Side-chain replacements in a minibinder against a Streptomyces TIGR03086 family protein

The target was a TIGR03086 family protein from Streptomyces.

Target sequence: MPLPGGGTGPRIVDLHLLEAVLHSWDLATATGQDRTGDPDAVQAAVAGWYGNFPDEIRAVTGMFGPSKPAADDAPAADRLAAYFGRTG

Starting binder sequence: MRRWYRAAKQNFFNELDILFKRGGGAVERFVKAFSKDSLNEVKFLEADPKVDPKDAKKLKKMAEKLKKAPKKATLKEVKDVMSLVTDIVEKKA

The predicted pose of the binder on its target:
């Protein structure tokens, strides 16, 4: 089952980064903390995945919900989280 | 290993510490989601020829334990799952 942009090696590393960023966002949301995240980690996750994880792959992998809207001026972590189906 | 991955992991551990200090239903809800995501990641690791199958099997067993009993999950168990994935990924680098 391929990941967008490749299914092995460095791409699995990128997937792990994405999961860490999104889970940190989930934790901050659950605890009422600042959801900004580490700027470099968030930027790397955006560069690797934002706009590049289509609904077909989400259905096949069982990962993430449908993309949600976010304001264009929302913080990067919030836009990334919304793209991957988070609400908050 | 890439510097932003270490920073993301450290941020995750910091947030996880706070969640576990609060305890309660939020821990259970997080562990349920985290363990499901971890098992999805295992599928990719099992398919990767550069990943030692024993490592993927170990990770799968740890994530399944969290999924079966999320109320009993400890901070250390969750951190150990994240650390093992990090170790597996670093071996491929």
């Amino acid at each position: 089952m391929p990941l967008p942009g490749g299914g092995t090696g460095p791409r699995i590393v990128d997937l792990h980064l994405l999961e860490a960023v999104l889970h940190s966002w989930d934790l901050a949301t659950a605890t009422g903390q600042d959801r900004t995240g580490d700027p470099d980690a968030v930027q790397a996750a955006v560069a690797g995945w934002y706009g590049n994880f289509p609904d077909e792959i989400r259905a096949v992998t069982g990962m993430f919900g449908p993309s949600k809207p976010a304001a264009d001026d929302a913080p990067a972590a919030d836009r990334l989280a919304a793209y991957f189906g988070r609400t908050g | 290993m890439r510097r932003w991955y270490r920073a993301a992991k450290q941020n995750f551990f910091n947030e996880l510490d706070i969640l576990f200090k609060r305890g309660g239903g939020a821990v259970e809800r997080f562990v349920k989601a985290f363990s499901k995501d971890s098992l999805n990641e295992v599928k990719f690791l099992e398919a990767d020829p550069k990943v030692d199958p024993k490592d993927a099997k170990k990770l799968k067993k740890m994530a399944e334990k969290l999924k079966k009993a999320p109320k009993k999950a400890t901070l250390k168990e969750v951190k150990d799952v994240m650390s093992l994935v990090t170790d597996i990924v670093e071996k491929k680098a």

All structures and binding effects here were predicted by a model, and experiments might show otherwise.

K92L, in the binder's helix 4, was predicted to improve binding over the starting design. The lysine had only grazed target T8, G9 and I12, and the leucine lay just as lightly against target P10, I12 and V13. That nonpolar patch probably suited an uncharged side chain better. Although binder D48 lost its contact with target I12, this design became the reference, the basis for the next replacement.

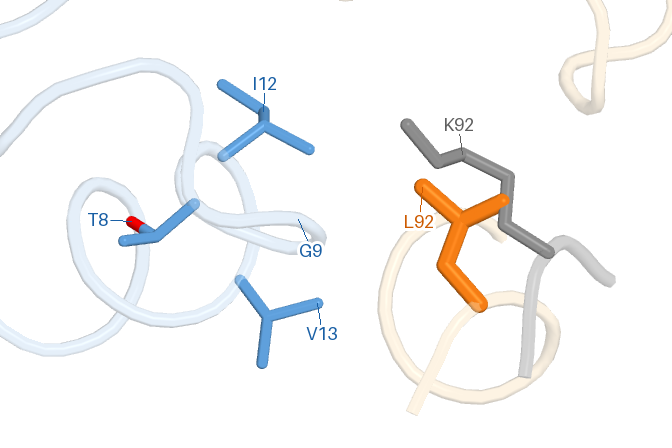
K92L near target T8, G9, I12 and V13, with the old side chain gray, the new one orange and target residues blue. Here and below, any dashes link polar atoms that lie close in one sampled model; a bond that most other predictions lack is treated as absent in the text.

With E41R in helix 2, predicted affinity fell. The glutamate had hydrogen-bonded to target H16 and rested against E19. Arginine kept both contacts, formed a salt bridge with E19 and packed against target L15 and H16. These apparently favorable contacts did not explain the result, and the reference kept E41.

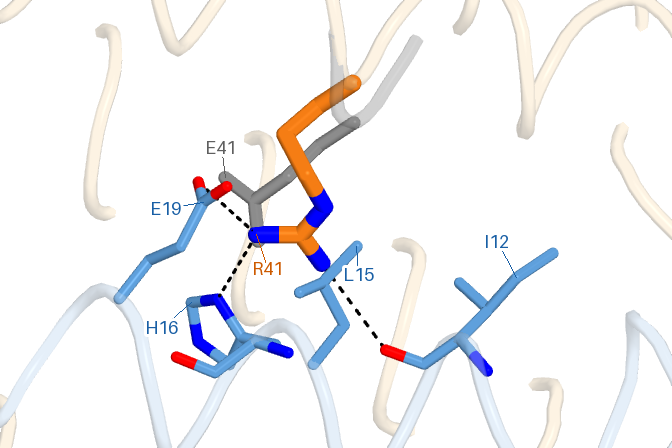
E41R beside target I12, L15, H16 and E19.

Y5L, in helix 1, was predicted to boost binding greatly. Tyrosine had touched target V13, H16 and L17 and hydrogen-bonded to the V13 backbone, whereas leucine touched only L17. Elsewhere, binder M1 reached target V13 and binder E15 gained a hydrogen bond to target S24, while binder W4 lost some packing. The smaller side chain may have let the helix settle more comfortably. Y5L was carried forward.

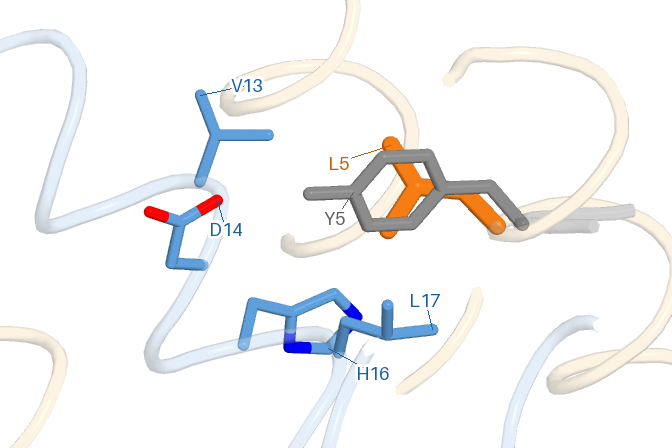
Y5L with target V13, D14, H16 and L17.

Predicted affinity decreased with R22G, in helix 1. Arginine had lain against target T31 and hydrogen-bonded to its backbone, while glycine made no lasting contact. In this particular reference, the lost contact or glycine's weak preference for helices may have mattered. The replacement was dropped.

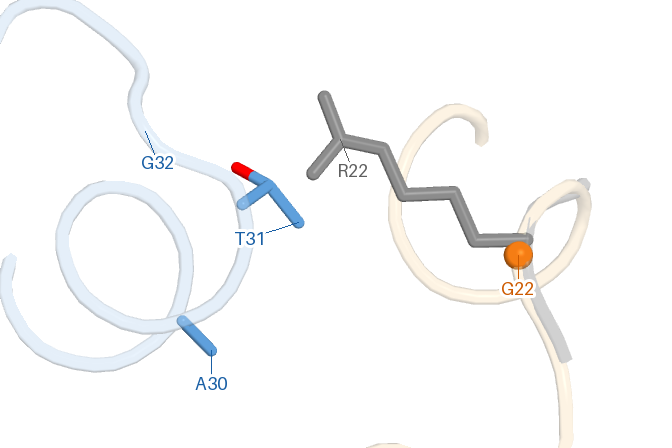
R22G near target A30, T31 and G32.

L45K, in helix 2, was expected to hurt binding severely. Leucine had packed against target I12, and the lysine design could not be placed reliably on the target, so its contacts were unknown. A charge beside that nonpolar residue was a plausible cause. L45 stayed.

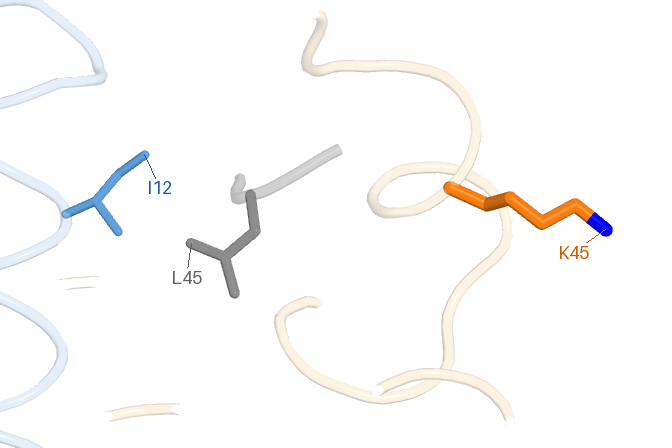
L45K overlaid on the reference's pose, with target I12.

The helix 2 pair E41L/F44A was predicted to impair binding greatly. Binder F44 had spread across target M1, L3, I12, L15 and M63, of which alanine reached only I12. Leucine at position 41 touched target L15 but could not keep the hydrogen bond to H16. Either the emptied hydrophobic patch or the missing bond could have been responsible, and neither replacement was kept.

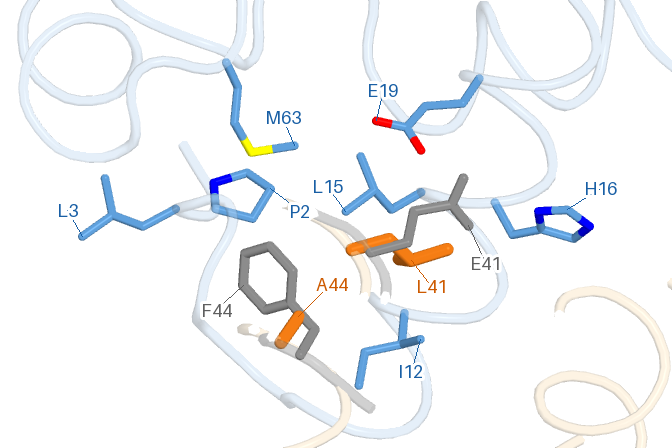
E41L/F44A among target P2, L3, I12, L15, H16, E19 and M63.

With F34I, also in helix 2, predicted affinity fell sharply. Both side chains contacted target H23, but binder E15 lost its bond to target S24 and binder E41 its packing against target H16. A flat ring probably fitted the histidine better than a branched side chain, and may have helped position the rest of the interface. The reference was unchanged.

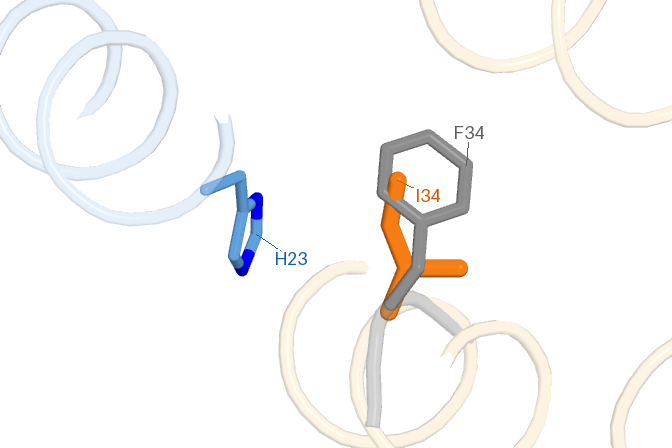
F34I against target H23.

R22Y/N40H, spanning helices 1 and 2, was predicted to diminish binding. Tyrosine reproduced arginine's contacts with target T31, and histidine touched target M63 as asparagine had. Binder F44, however, lost contact with M63. That may have contributed, but the cost could not be assigned to either replacement, and both were set aside.

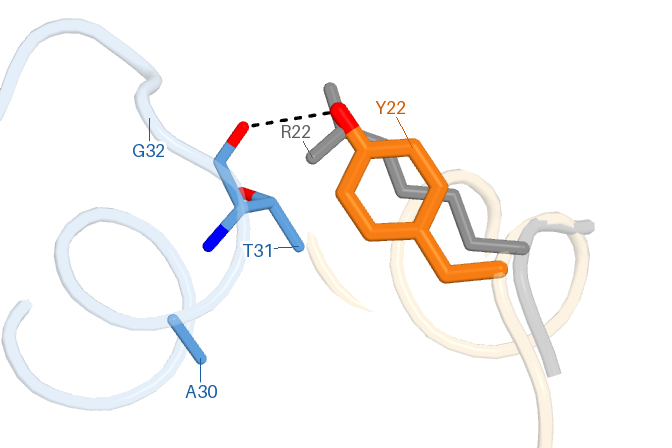
R22Y near target A30, T31 and G32.

Predicted affinity decreased steeply with M82Y, in helix 4. Methionine had touched target H16 and A20, and tyrosine retained only H16. Binder W4 and L5 also lost their previous contacts, though W4 gained target L17 and binder D37 formed a salt bridge with target R86. The rigid ring may have fitted poorly where a flexible chain had lain, shifting the binder. M82 was retained.

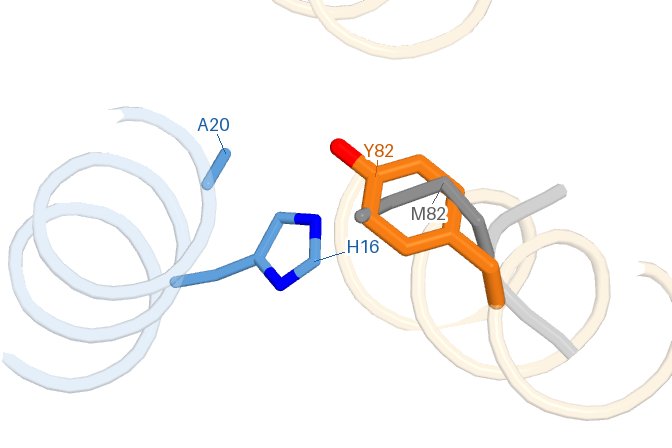
M82Y beside target H16 and A20.

D48E, in the loop after helix 2, left predicted affinity about the same. Both acids hydrogen-bonded to the backbone of target G9 and leaned on I12, so the loop apparently absorbed the extra length. The reference kept aspartate.

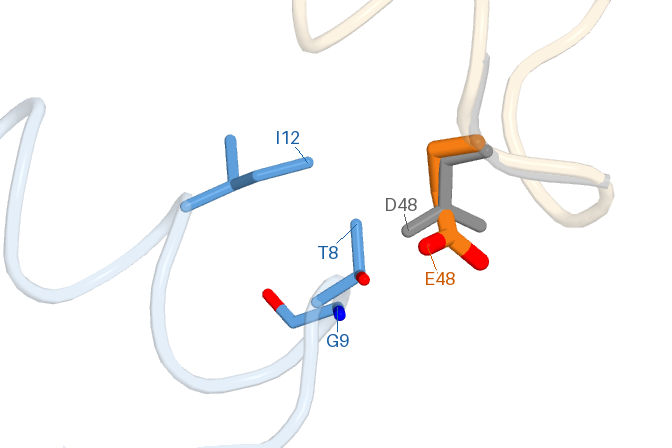
D48E with target T8, G9 and I12.

With W4I in helix 1, predicted affinity rose. Tryptophan had contacted target D40 and A44, whereas isoleucine sat among L17, D40 and A41. Binder M1 also gained contact with target L17, while binder L92 left target I12. A compact aliphatic side chain seemed to allow better packing around L17. This design became the reference.

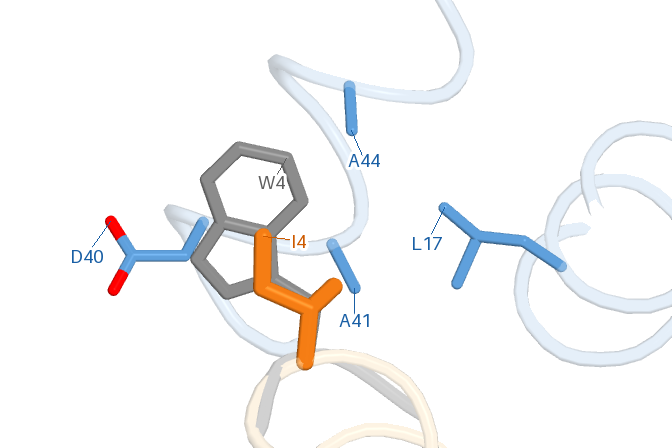
W4I among target L17, D40, A41 and A44.

R22G, now made in the reference containing I4, was predicted to have little effect on binding. Glycine again gave up the contacts with target T31, but this time binder R3 formed a salt bridge with target D40, which may have compensated. The same replacement thus fared differently in two backgrounds. It was not adopted.

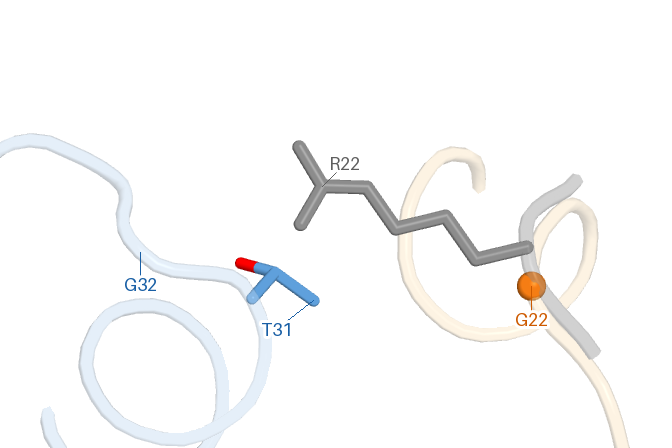
R22G beside target T31 and G32.

Predicted affinity held steady with R22Q. Glutamine preserved both the packing against target T31 and the bond to its backbone, suggesting that this contact did not need a positive charge. The reference kept R22.

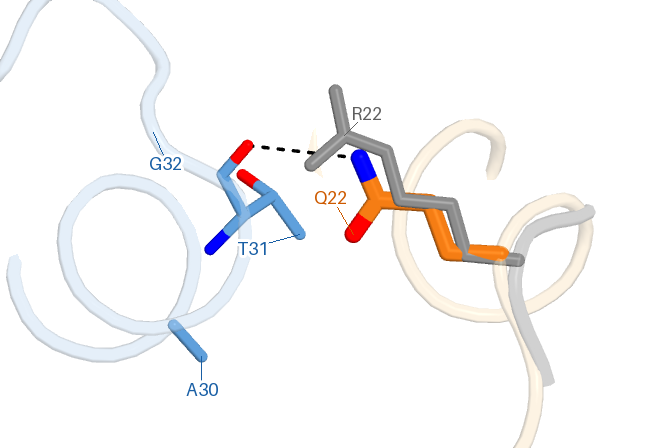
R22Q with target A30, T31 and G32.

L16P, within helix 1, was predicted to diminish binding greatly. Proline touched target L27 as leucine had, but binder E15 and R22 lost their hydrogen bonds to target S24 and T31, respectively. Proline lacks the backbone amide hydrogen that a helix relies on, so it probably distorted this stretch. L16 remained.

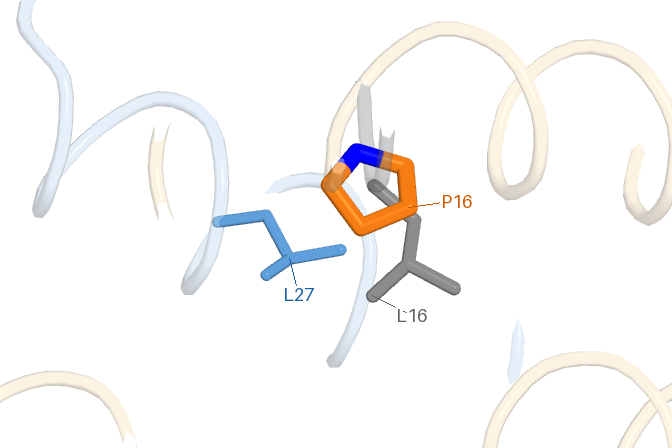
L16P against target L27.

V89Y, in helix 4, was expected to hurt binding. Valine had contacted target V13 and H16, and tyrosine added I12. Binder L92 gained packing too, but binder E41, L45 and M82 lost theirs against target E19, I12 and H16, respectively. The large ring may have won its contact at its neighbors' expense, and it was not kept.

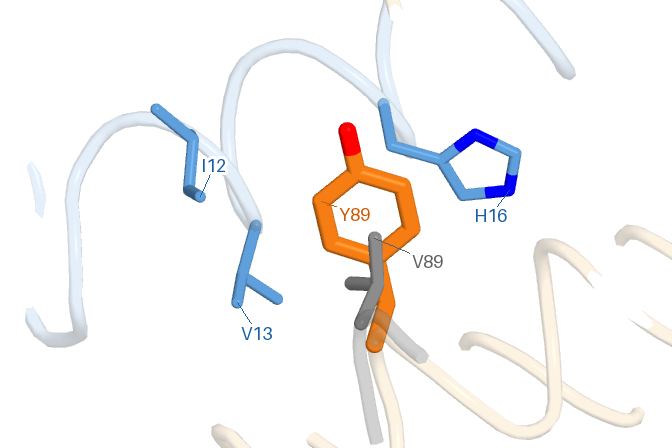
V89Y with target I12, V13 and H16.

A7L/F30Y, in helices 1 and 2, left predicted binding essentially unchanged. Leucine packed against target D38, which alanine had scarcely reached. Tyrosine kept phenylalanine's contacts with target H23 and L27 and added a hydrogen bond to H23. Meanwhile binder E15 lost its hold on target S24, so gains and losses may have canceled. Neither replacement was carried forward.

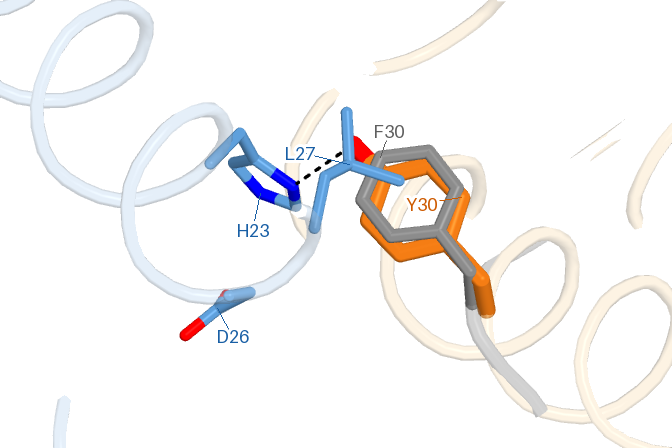
F30Y beside target H23, D26 and L27.

Predicted affinity increased with E15L/V85M, in helices 1 and 4. Leucine kept glutamate's packing against target S24, L27 and Q33 and added A28, although the hydrogen bonds from binder E15 and N11 to S24 disappeared. Methionine, like valine, contacted target H16. A nonpolar side chain may have suited the surface around L27 and A28, but neither replacement was tested alone. Both entered the reference.

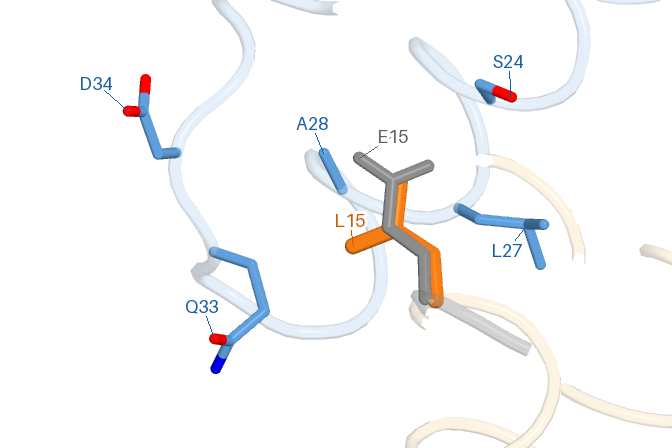
E15L among target S24, L27, A28, Q33 and D34.

The best design overall carried W4I/Y5L/E15L/V85M/K92L. It was predicted to bind far better than the starting design, and its interface was modelled with confidence.

Its sequence: MRRILRAAKQNFFNLLDILFKRGGGAVERFVKAFSKDSLNEVKFLEADPKVDPKDAKKLKKMAEKLKKAPKKATLKEVKDVMSLMTDIVEKLA

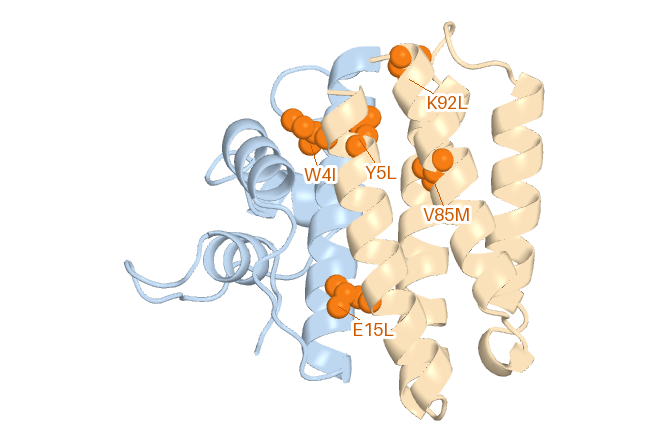
The whole final complex, with the target pale blue, the binder pale orange and side chains that differ from the start as orange spheres.

For this target, the predictions favored a largely nonpolar binding face with side chains of well-matched size. On binder helix 1, that meant aliphatic residues in place of large aromatics at positions 4 and 5, beside target L17, and leucines at 15, 16 and 19 around target L27. On helix 2, it meant aromatic rings at 30 and 34 against target H23, with binder F44 and L45 covering the patch around target I12. On helix 4, the favored design had methionines at 82 and 85 and a small valine at 89 along target H16, plus leucine at 92. It also kept hydrogen bonds from binder D37, E41 and D48 to target H23, H16 and G9, respectively, while position 48 tolerated glutamate and position 22 glutamine.

The predictions disfavored proline at binder position 16, isoleucine at 34, arginine at 41, lysine at 45, tyrosine at 82 or 89, and the joint loss of E41 and F44. An added salt bridge or hydrogen bond was not in itself enough to raise predicted affinity.